# Side-chain substitutions in an antibody Fv directed at a *Jannaschia* Aha1-like protein

The surface that the binder covers runs along a helix near the target's C-terminus and extends across the neighbouring strands and loops. The target is the Activator of Hsp90 ATPase homologue 1/2-like C-terminal domain-containing protein from *Jannaschia*, or possibly one domain of it. All structures here are computed, and the effect of each substitution is inferred from the modelled interface rather than measured.

Target sequence: MMQVFTVRRSRRFAQRPSRVFDAWLDPALRAQFETPEGSGMSHVTLATQEGESGEILIAPGDTEVGRMFDTIRILQPGRLAVVHGWGVFGGNPAMTMQNVFDVTPDGDGCTFTGTSQMVVLGEQPTEADVARGWDDMLDRFAGVLERTSQED

Starting Fv: VH: QVQLVESGGGVVQPGRSLRLSCAASGFDLKKEDMHWVRQAPGKGLEWVAVMDSYKGETDYVDSVKGRFTISRDNSKNTLYLQMNRLRAEDTAVYYCARIYGPVNAPHIYLYFGGMDVWGQGTTVTVSS VL: DIQMTQSPSSLSASVGDRVTITCRASQGNSYYLGWYQQKPGKAPKRLIYARNNLASGVPSRFSGSGSGTEFTLTISSVQPEDFVTYYCLQSYDTPYTFGGGTKVEIK

Predicted complex (target, then binder):
Amino acid sequence: MMQVFTVRRSRRFAQRPSRVFDAWLDPALRAQFETPEGSGMSHVTLATQEGESGEILIAPGDTEVGRMFDTIRILQPGRLAVVHGWGVFGGNPAMTMQNVFDVTPDGDGCTFTGTSQMVVLGEQPTEADVARGWDDMLDRFAGVLERTSQED
Amino acid sequence: QVQLVESGGGVVQPGRSLRLSCAASGFDLKKEDMHWVRQAPGKGLEWVAVMDSYKGETDYVDSVKGRFTISRDNSKNTLYLQMNRLRAEDTAVYYCARIYGPVNAPHIYLYFGGMDVWGQGTTVTVSS
Amino acid sequence: DIQMTQSPSSLSASVGDRVTITCRASQGNSYYLGWYQQKPGKAPKRLIYARNNLASGVPSRFSGSGSGTEFTLTISSVQPEDFVTYYCLQSYDTPYTFGGGTKVEIK
Repeated sequence: MMQVFTVRRSRRFAQRPSRVFDAWLDPALRAQFETPEGSGMSHVTLATQEGESGEILIAPGDTEVGRMFDTIRILQPGRLAVVHGWGVFGGNPAMTMQNVFDVTPDGDGCTFTGTSQMVVLGEQPTEADVARGWDDMLDRFAGVLERTSQED
Repeated sequence: QVQLVESGGGVVQPGRSLRLSCAASGFDLKKEDMHWVRQAPGKGLEWVAVMDSYKGETDYVDSVKGRFTISRDNSKNTLYLQMNRLRAEDTAVYYCARIYGPVNAPHIYLYFGGMDVWGQGTTVTVSS
Repeated sequence: DIQMTQSPSSLSASVGDRVTITCRASQGNSYYLGWYQQKPGKAPKRLIYARNNLASGVPSRFSGSGSGTEFTLTISSVQPEDFVTYYCLQSYDTPYTFGGGTKVEIK
């Protein structure tokens, strides 16, 4: 059982491209949209620079079910990040992915696009699960941008 | 409140058709993987069918493939099971259930939560 | 397809006893394993998800464990309301499969 698919999601934001990109990678903000309280996830390590690796623990109800790892491969400030990731569930390799985050000018604001190219060793997660996960994370990110814009 | 309510069960003769409904409230049905599970009198639980939340893709237990069709009406927030060419062995209480994963990876929805919400069931009896 | 073998099919216990129910999967990948309780005439209720996570509102006397292909539901001290039927479910691969059920009866 192996799946290979690509999921691409875009969201328009009123903020400038550099503001949106910086917020996406800001270690002070990432927990609020990547591993929000109640999600069952937490950052063990945060990657912030090109070549750095990060780790997320997945432990709903305080019981570990898996881990997600990533490495920043390309970082072009204000425009593009390319991140290689993989996940381990129950101690077994489960998936690998390339995640691409890009921000392009769009009128007075920008369009943020997240792309996941996935190899999944099993029937889960599906393409639908990844699309839903992106939508949920972008909704949380929009909320973070709104709070931090009001504080500016 | 999150709730599922099945309806449309009844007594029918073999070879006939029946359509079950599952009305959802408290959540958006199209955003969840939705399932049918049945239980024959005095027997255990049997998974019947799924419709996924992304492209509406479906799968079925082998014994009903080609006879049953799962579908949904997003405007009514309702799931359906069209059951054709019914047989005596299809006699059961039919439940709808949602799979809900409270666990989200940053961009991946994970279904570790299993079937968290069930309806109360609707009875289908196939007899001559 | 993943087969789930649940044992025993029934057991007798007294109030306060420790009860253990086992499911064995035909393939060692059932991290998506849950336990469900069903009272007569009622819909199933989720007890345990992801092998060993207690569902909200479920008493702490219920616990799940296991690894590889073998999984257990334990009731540490059986109460009068626990004399009902229990099922495991794998939700990793379709068709999803339940164990055959275990009826816990009062001795």

Binder residues carry the prefix H: (heavy chain) or L: (light chain), and target residues have none. Numbering is sequential along each chain rather than following an antibody scheme.

## 1. L:Asp93Ala

The first substitution shortens an acidic residue in CDR-L3. Its original contacts are unknown, because the starting design cannot be placed reliably on the target. With L:Asp93Ala, the modelled complex seems more tightly bound, and this variant becomes the best design so far. The alanine rests against Glu123, suggesting that the aspartate brought an unfavourable second negative charge to that loop.

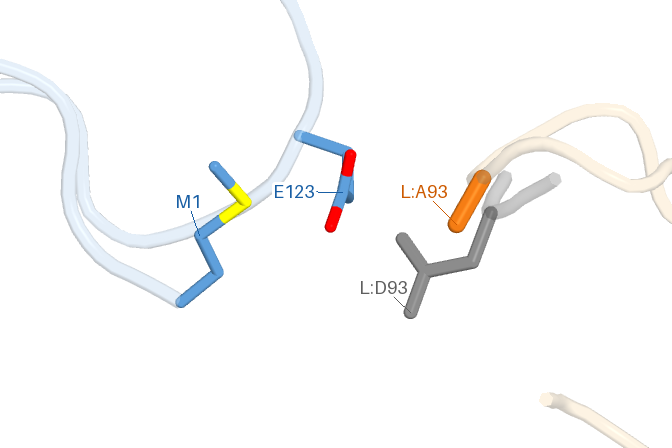
L:Asp93Ala beside Met1 and Glu123, with the old side chain in gray, the new one in orange and target residues in blue. Only one of the repeated predictions is pictured each time, with dashes for its possible hydrogen bonds; the text goes by what most predictions agree on, which may be fewer bonds.

## 2. H:His107Gly

H:His107, in CDR-H3, lies against Trp134 and shares a backbone-to-backbone hydrogen bond with it. H:His107Gly is predicted to leave complex formation largely unaffected and is not retained. Glycine only grazes the helix, and H:Pro106 leaves Ile56, but H:Leu110 gains contact with Pro125, which may compensate.

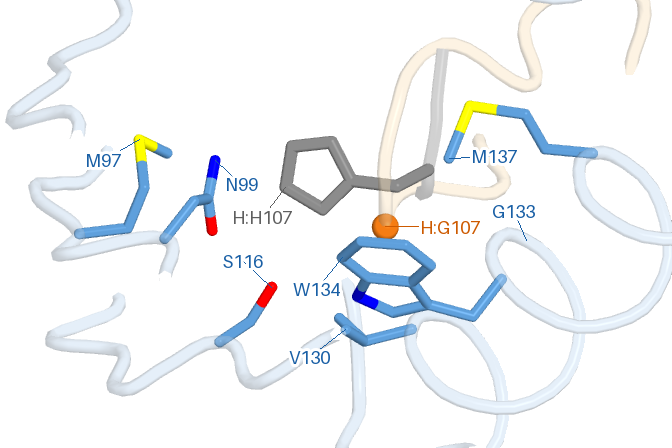
H:His107Gly among target residues including Asn99, Val130, Trp134 and Met137.

## 3. H:Ile108Arg and L:Asn52Tyr

H:Ile108 in CDR-H3 sits against Met95, Pro125 and Val130, while L:Asn52 in CDR-L2 brushes Thr63. The predicted affinity of the double variant comes out far behind that of the best design so far, and no reliable binding mode remains. A charged arginine would suit the isoleucine's nonpolar surroundings poorly, although the tyrosine may also contribute.

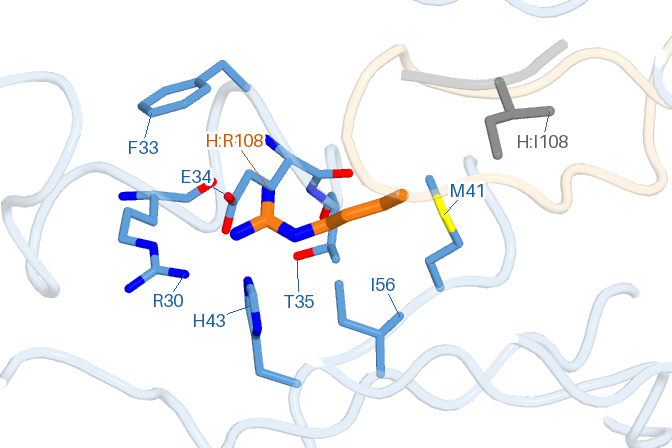
H:Ile108Arg, with the variant overlaid on the earlier design's pose, near Phe33, Glu34, Met41 and Ile56.

## 4. L:Asn52Gln and L:Asn53Val

Both CDR-L2 asparagines make light contact with Thr63, and L:Asn53 also skims Pro60, Gly61 and Val65. The doubly substituted binder is expected to hold the target about as tightly as the best design so far, which stays in place. Both new side chains settle against Thr63, but contact at this edge apparently adds little.

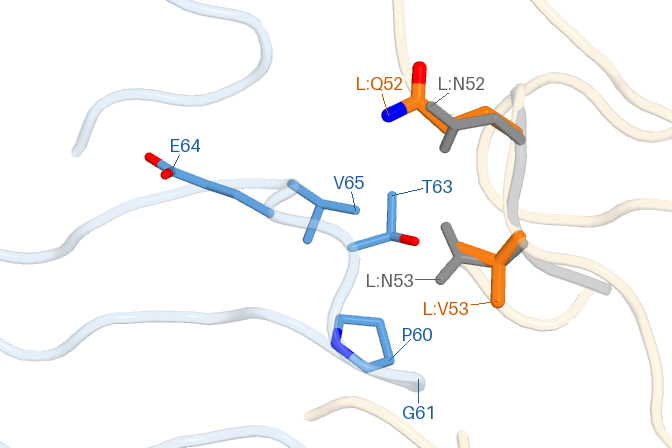
L:Asn52Gln and L:Asn53Val beside Pro60, Gly61, Thr63 and Val65.

## 5. H:Ser53Lys and L:Ser91Thr

H:Ser53 in CDR-H2 just reaches Arg132, and L:Ser91 in CDR-L3 hydrogen-bonds through its backbone to Gln124. With both substitutions, the modelled complex seems much more loosely bound, and the Fv has no dependable placement. Lysine could repel Arg132, or the branched threonine could disturb the backbone bond, but the two effects cannot be separated.

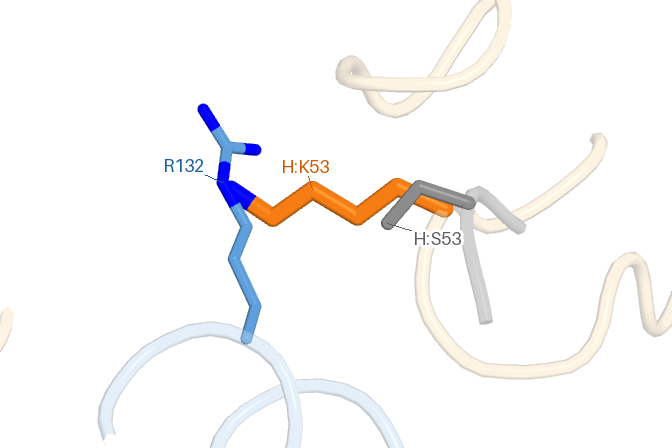
H:Ser53Lys near Arg132, with the variant overlaid on the earlier design's pose.

## 6. L:Asn53Arg

This variant changes only L:Asn53, which lightly touches Pro60, Gly61, Thr63 and Val65. The model suggests that L:Asn53Arg disfavours complex formation, and it yields no trustworthy pose. Since valine is tolerated here alongside L:Gln52, arginine's length or charge may be responsible, though such faint original contacts explain little.

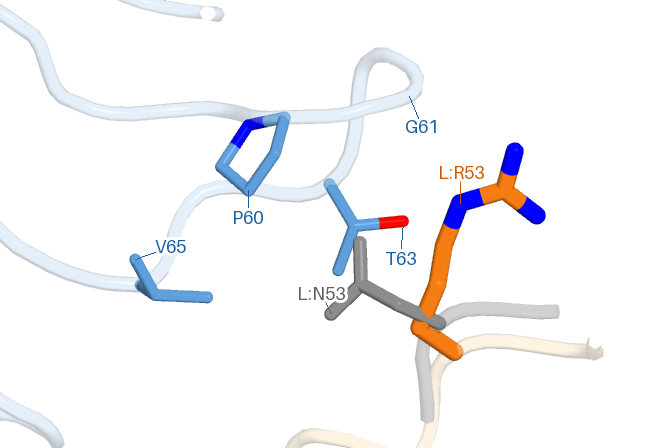
L:Asn53Arg beside Pro60, Gly61, Thr63 and Val65.

## 7. H:Lys31Gly

H:Lys31, in CDR-H1, forms a hydrogen bond to Arg132 through its backbone. The computed affinity of the H:Lys31Gly variant comes out about even with that of the best design so far, and the lysine is kept. Glycine makes no persistent contact with the target, so neither the bond nor the lysine side chain appears essential at this stage.

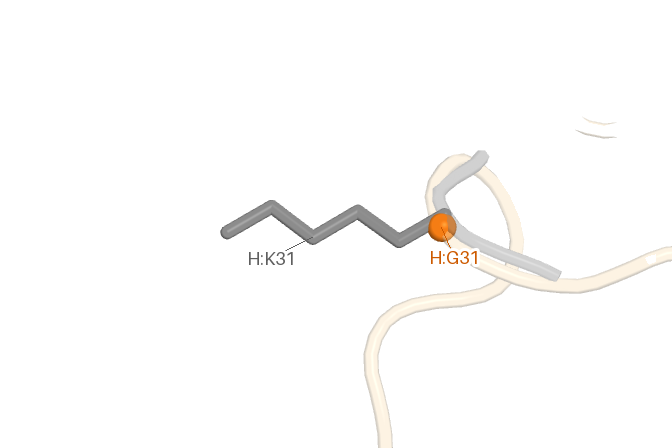
H:Lys31Gly, with the old binder overlaid on the new pose and no target residue close enough to be drawn.

## 8. H:Tyr111Val and L:Tyr31Thr

H:Tyr111 in CDR-H3 lies against Asp129 and hydrogen-bonds to it, while L:Tyr31 in CDR-L1 rests on Gly90. Replacing both gives a binder predicted to be tighter than the best design so far, and both substitutions are carried forward. The valine only brushes Gln124, whereas the threonine contacts Val65 and hydrogen-bonds to the Gly90 backbone. Smaller side chains may let the loops seat more comfortably, but this comparison cannot apportion the gain.

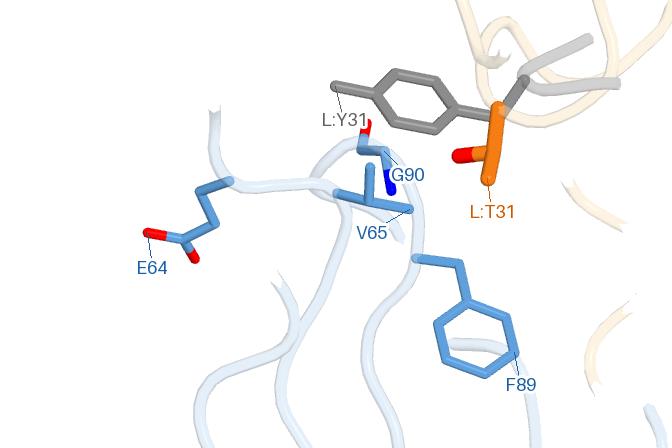
L:Tyr31Thr beside Glu64, Val65, Phe89 and Gly90.

## 9. H:His107Gly

The glycine substitution is now made in the updated design, where H:His107 still lies against Trp134. With H:His107Gly, the modelled complex seems more loosely bound. Glycine makes only glancing contact with Ser116, Val130, Trp134 and Met137, and H:Ile108 shifts from Val130 to Met118. The contrast with variant 2 suggests that the histidine's value depends on how the surrounding loops sit.

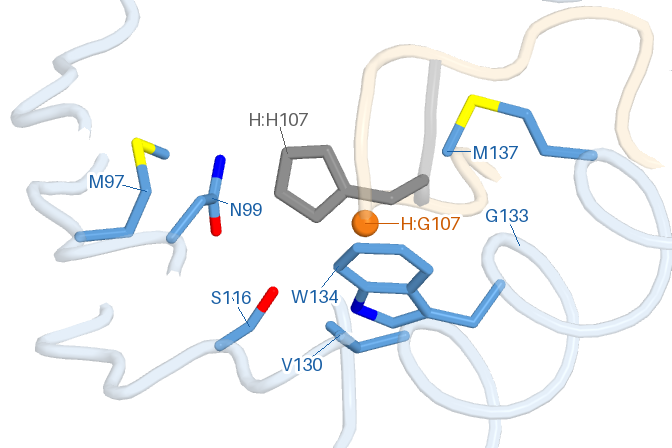
H:His107Gly among target residues including Ser116, Val130, Trp134 and Met137.

## 10. H:Lys55Phe

H:Lys55, in CDR-H2, has no lasting contact with the target. H:Lys55Phe is predicted to favour complex formation strongly, and the variant becomes the best design so far. The ring lies on Glu127 and Ala128, while neighbouring H:Tyr54 gains both packing and a hydrogen bond with Asp135. Further away, H:Phe112 exchanges Phe89 for Pro60. A flat, nonpolar side chain probably covers this end of the helix better than a flexible lysine, steadying CDR-H2.

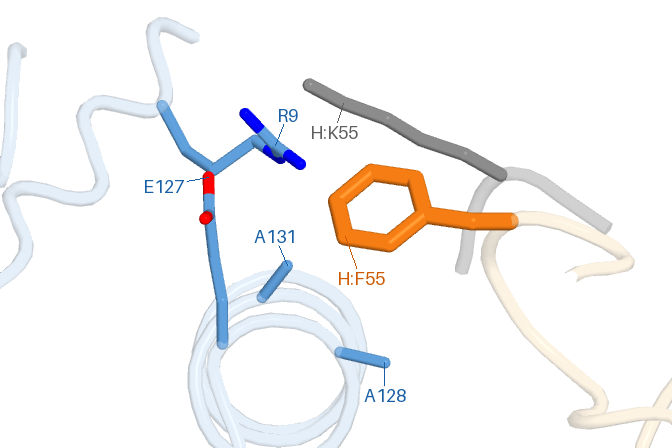
H:Lys55Phe beside Arg9, Glu127, Ala128 and Ala131.

## 11. L:Tyr49Asn

L:Tyr49 is a framework residue that only skims Pro60 and Gly61. The predicted affinity of the L:Tyr49Asn variant comes out far behind that of the best design so far, and its position on the target becomes uncertain. The slight contacts do not account for so large a loss. The ring may support the binder's own loops.

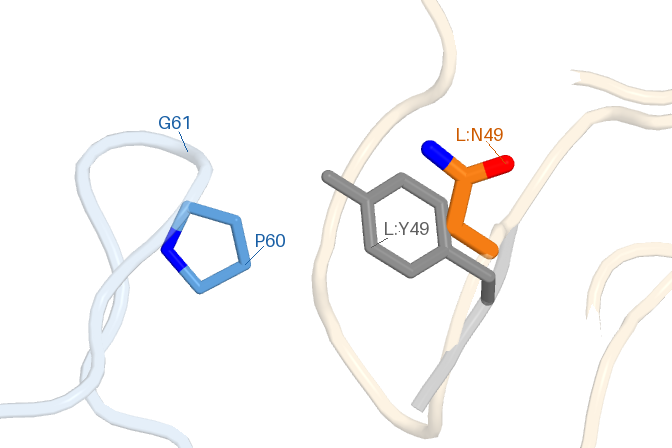
L:Tyr49Asn near Pro60 and Gly61, with the variant overlaid on the earlier design's pose.

## 12. H:Pro102Gly and H:His107Phe

In CDR-H3, H:Pro102 rests on Pro60. H:His107 now contacts Trp134 and Met137, hydrogen-bonds to Asn99 and shares a backbone bond with Trp134. The double variant is expected to be a looser binder than the best design so far.

Glycine loses hold of the target, and phenylalanine packs against Asn99, Phe101, Trp134 and Met137 without either hydrogen bond. H:Asn104 and H:Pro106 also lose their backbone bonds to Arg140, although L:Thr31 regains its bond to Gly90. Greater loop flexibility, the loss of histidine's polar ring, or both could be responsible.

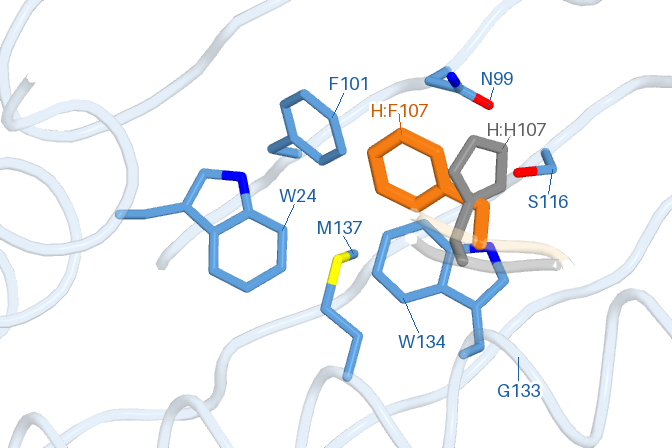
H:His107Phe among target residues including Asn99, Phe101, Trp134 and Met137.

## 13. L:Thr31Tyr

This substitution restores the original tyrosine at L:Thr31, which currently lies against Phe89. With L:Thr31Tyr, the modelled complex seems much more loosely bound. The tyrosine contacts Val65 and Gly90, and H:Ser53 gains a hydrogen bond to Arg132. However, the salt bridge between H:Glu32 and Arg132 disappears, H:Pro102 leaves Pro60, and H:Asn104 no longer packs against Asp136. The bulky ring plausibly shifts the whole Fv. This isolates a benefit of threonine in the present design, while the contribution of H:Val111 remains unresolved.

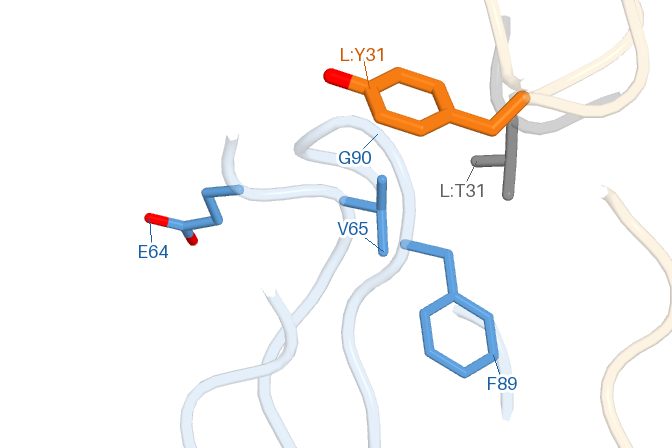
L:Thr31Tyr beside Glu64, Val65, Phe89 and Gly90.

## 14. H:His107Gly

Glycine here replaces a histidine that hydrogen-bonds to Asn99 and the Trp134 backbone and packs against Trp134 and Met137. H:His107Gly is predicted to disfavour complex formation strongly. Glycine merely grazes Val130, Gly133, Trp134 and Met137, and H:Pro106 loses its backbone bond to Arg140. The same substitution thus goes from neutral to costly to very costly across three backgrounds, suggesting that the histidine matters more as the rest of the interface settles.

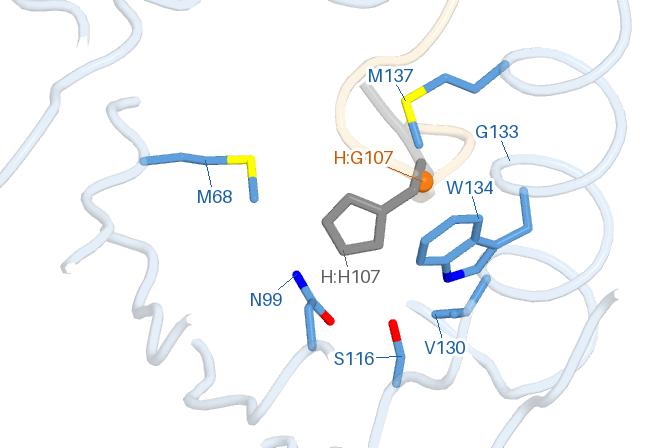
H:His107Gly among target residues including Asn99, Val130, Trp134 and Met137.

## The best design and what the target prefers

Variant 10 is the best design overall. It carries L:Asp93Ala, H:Tyr111Val, L:Tyr31Thr and H:Lys55Phe, has a confidently modelled interface, and is predicted to bind far better than the starting design.

Final Fv: VH: QVQLVESGGGVVQPGRSLRLSCAASGFDLKKEDMHWVRQAPGKGLEWVAVMDSYFGETDYVDSVKGRFTISRDNSKNTLYLQMNRLRAEDTAVYYCARIYGPVNAPHIYLVFGGMDVWGQGTTVTVSS VL: DIQMTQSPSSLSASVGDRVTITCRASQGNSTYLGWYQQKPGKAPKRLIYARNNLASGVPSRFSGSGSGTEFTLTISSVQPEDFVTYYCLQSYATPYTFGGGTKVEIK

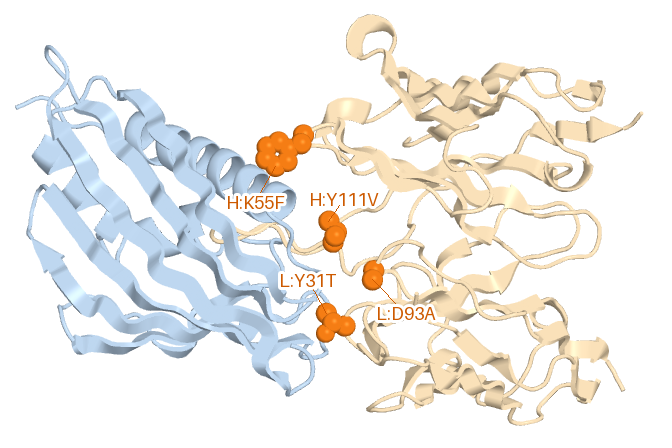
The whole final complex, with the target in pale blue, the binder in pale orange and side chains that differ from the start as orange spheres.

The predictions favour an interface centred on CDR-H3. H:His107 offers a ring that both packs against Trp134 and hydrogen-bonds to Asn99. Around it, nonpolar residues meet nonpolar surface: H:Ile108 on Met95, Pro125 and Val130, and H:Pro102, H:Val103 and H:Pro106 across Met41, Ile56, Ile58 and Pro60. Along the helix, the model favours aromatic side chains at H:Tyr54 and H:Phe55, and the acidic H:Glu32 pairs with Arg132. Several of these roles rest on modelled contacts rather than isolated substitutions.

In the light chain, the predictions favour a small, uncharged residue at L:Ala93 beside Glu123, the compact L:Thr31 beside Phe89, and retention of the framework ring at L:Tyr49. L:Ser91 and L:Tyr92 hold the Gln124 loop through backbone hydrogen bonds.

The predictions argue against aspartate facing Glu123, tyrosine at L:31, arginine at L:53 and, in the developed interface, glycine at H:107. Positive charge at H:108 or H:53 is also suspect, although each is tested only alongside a second substitution.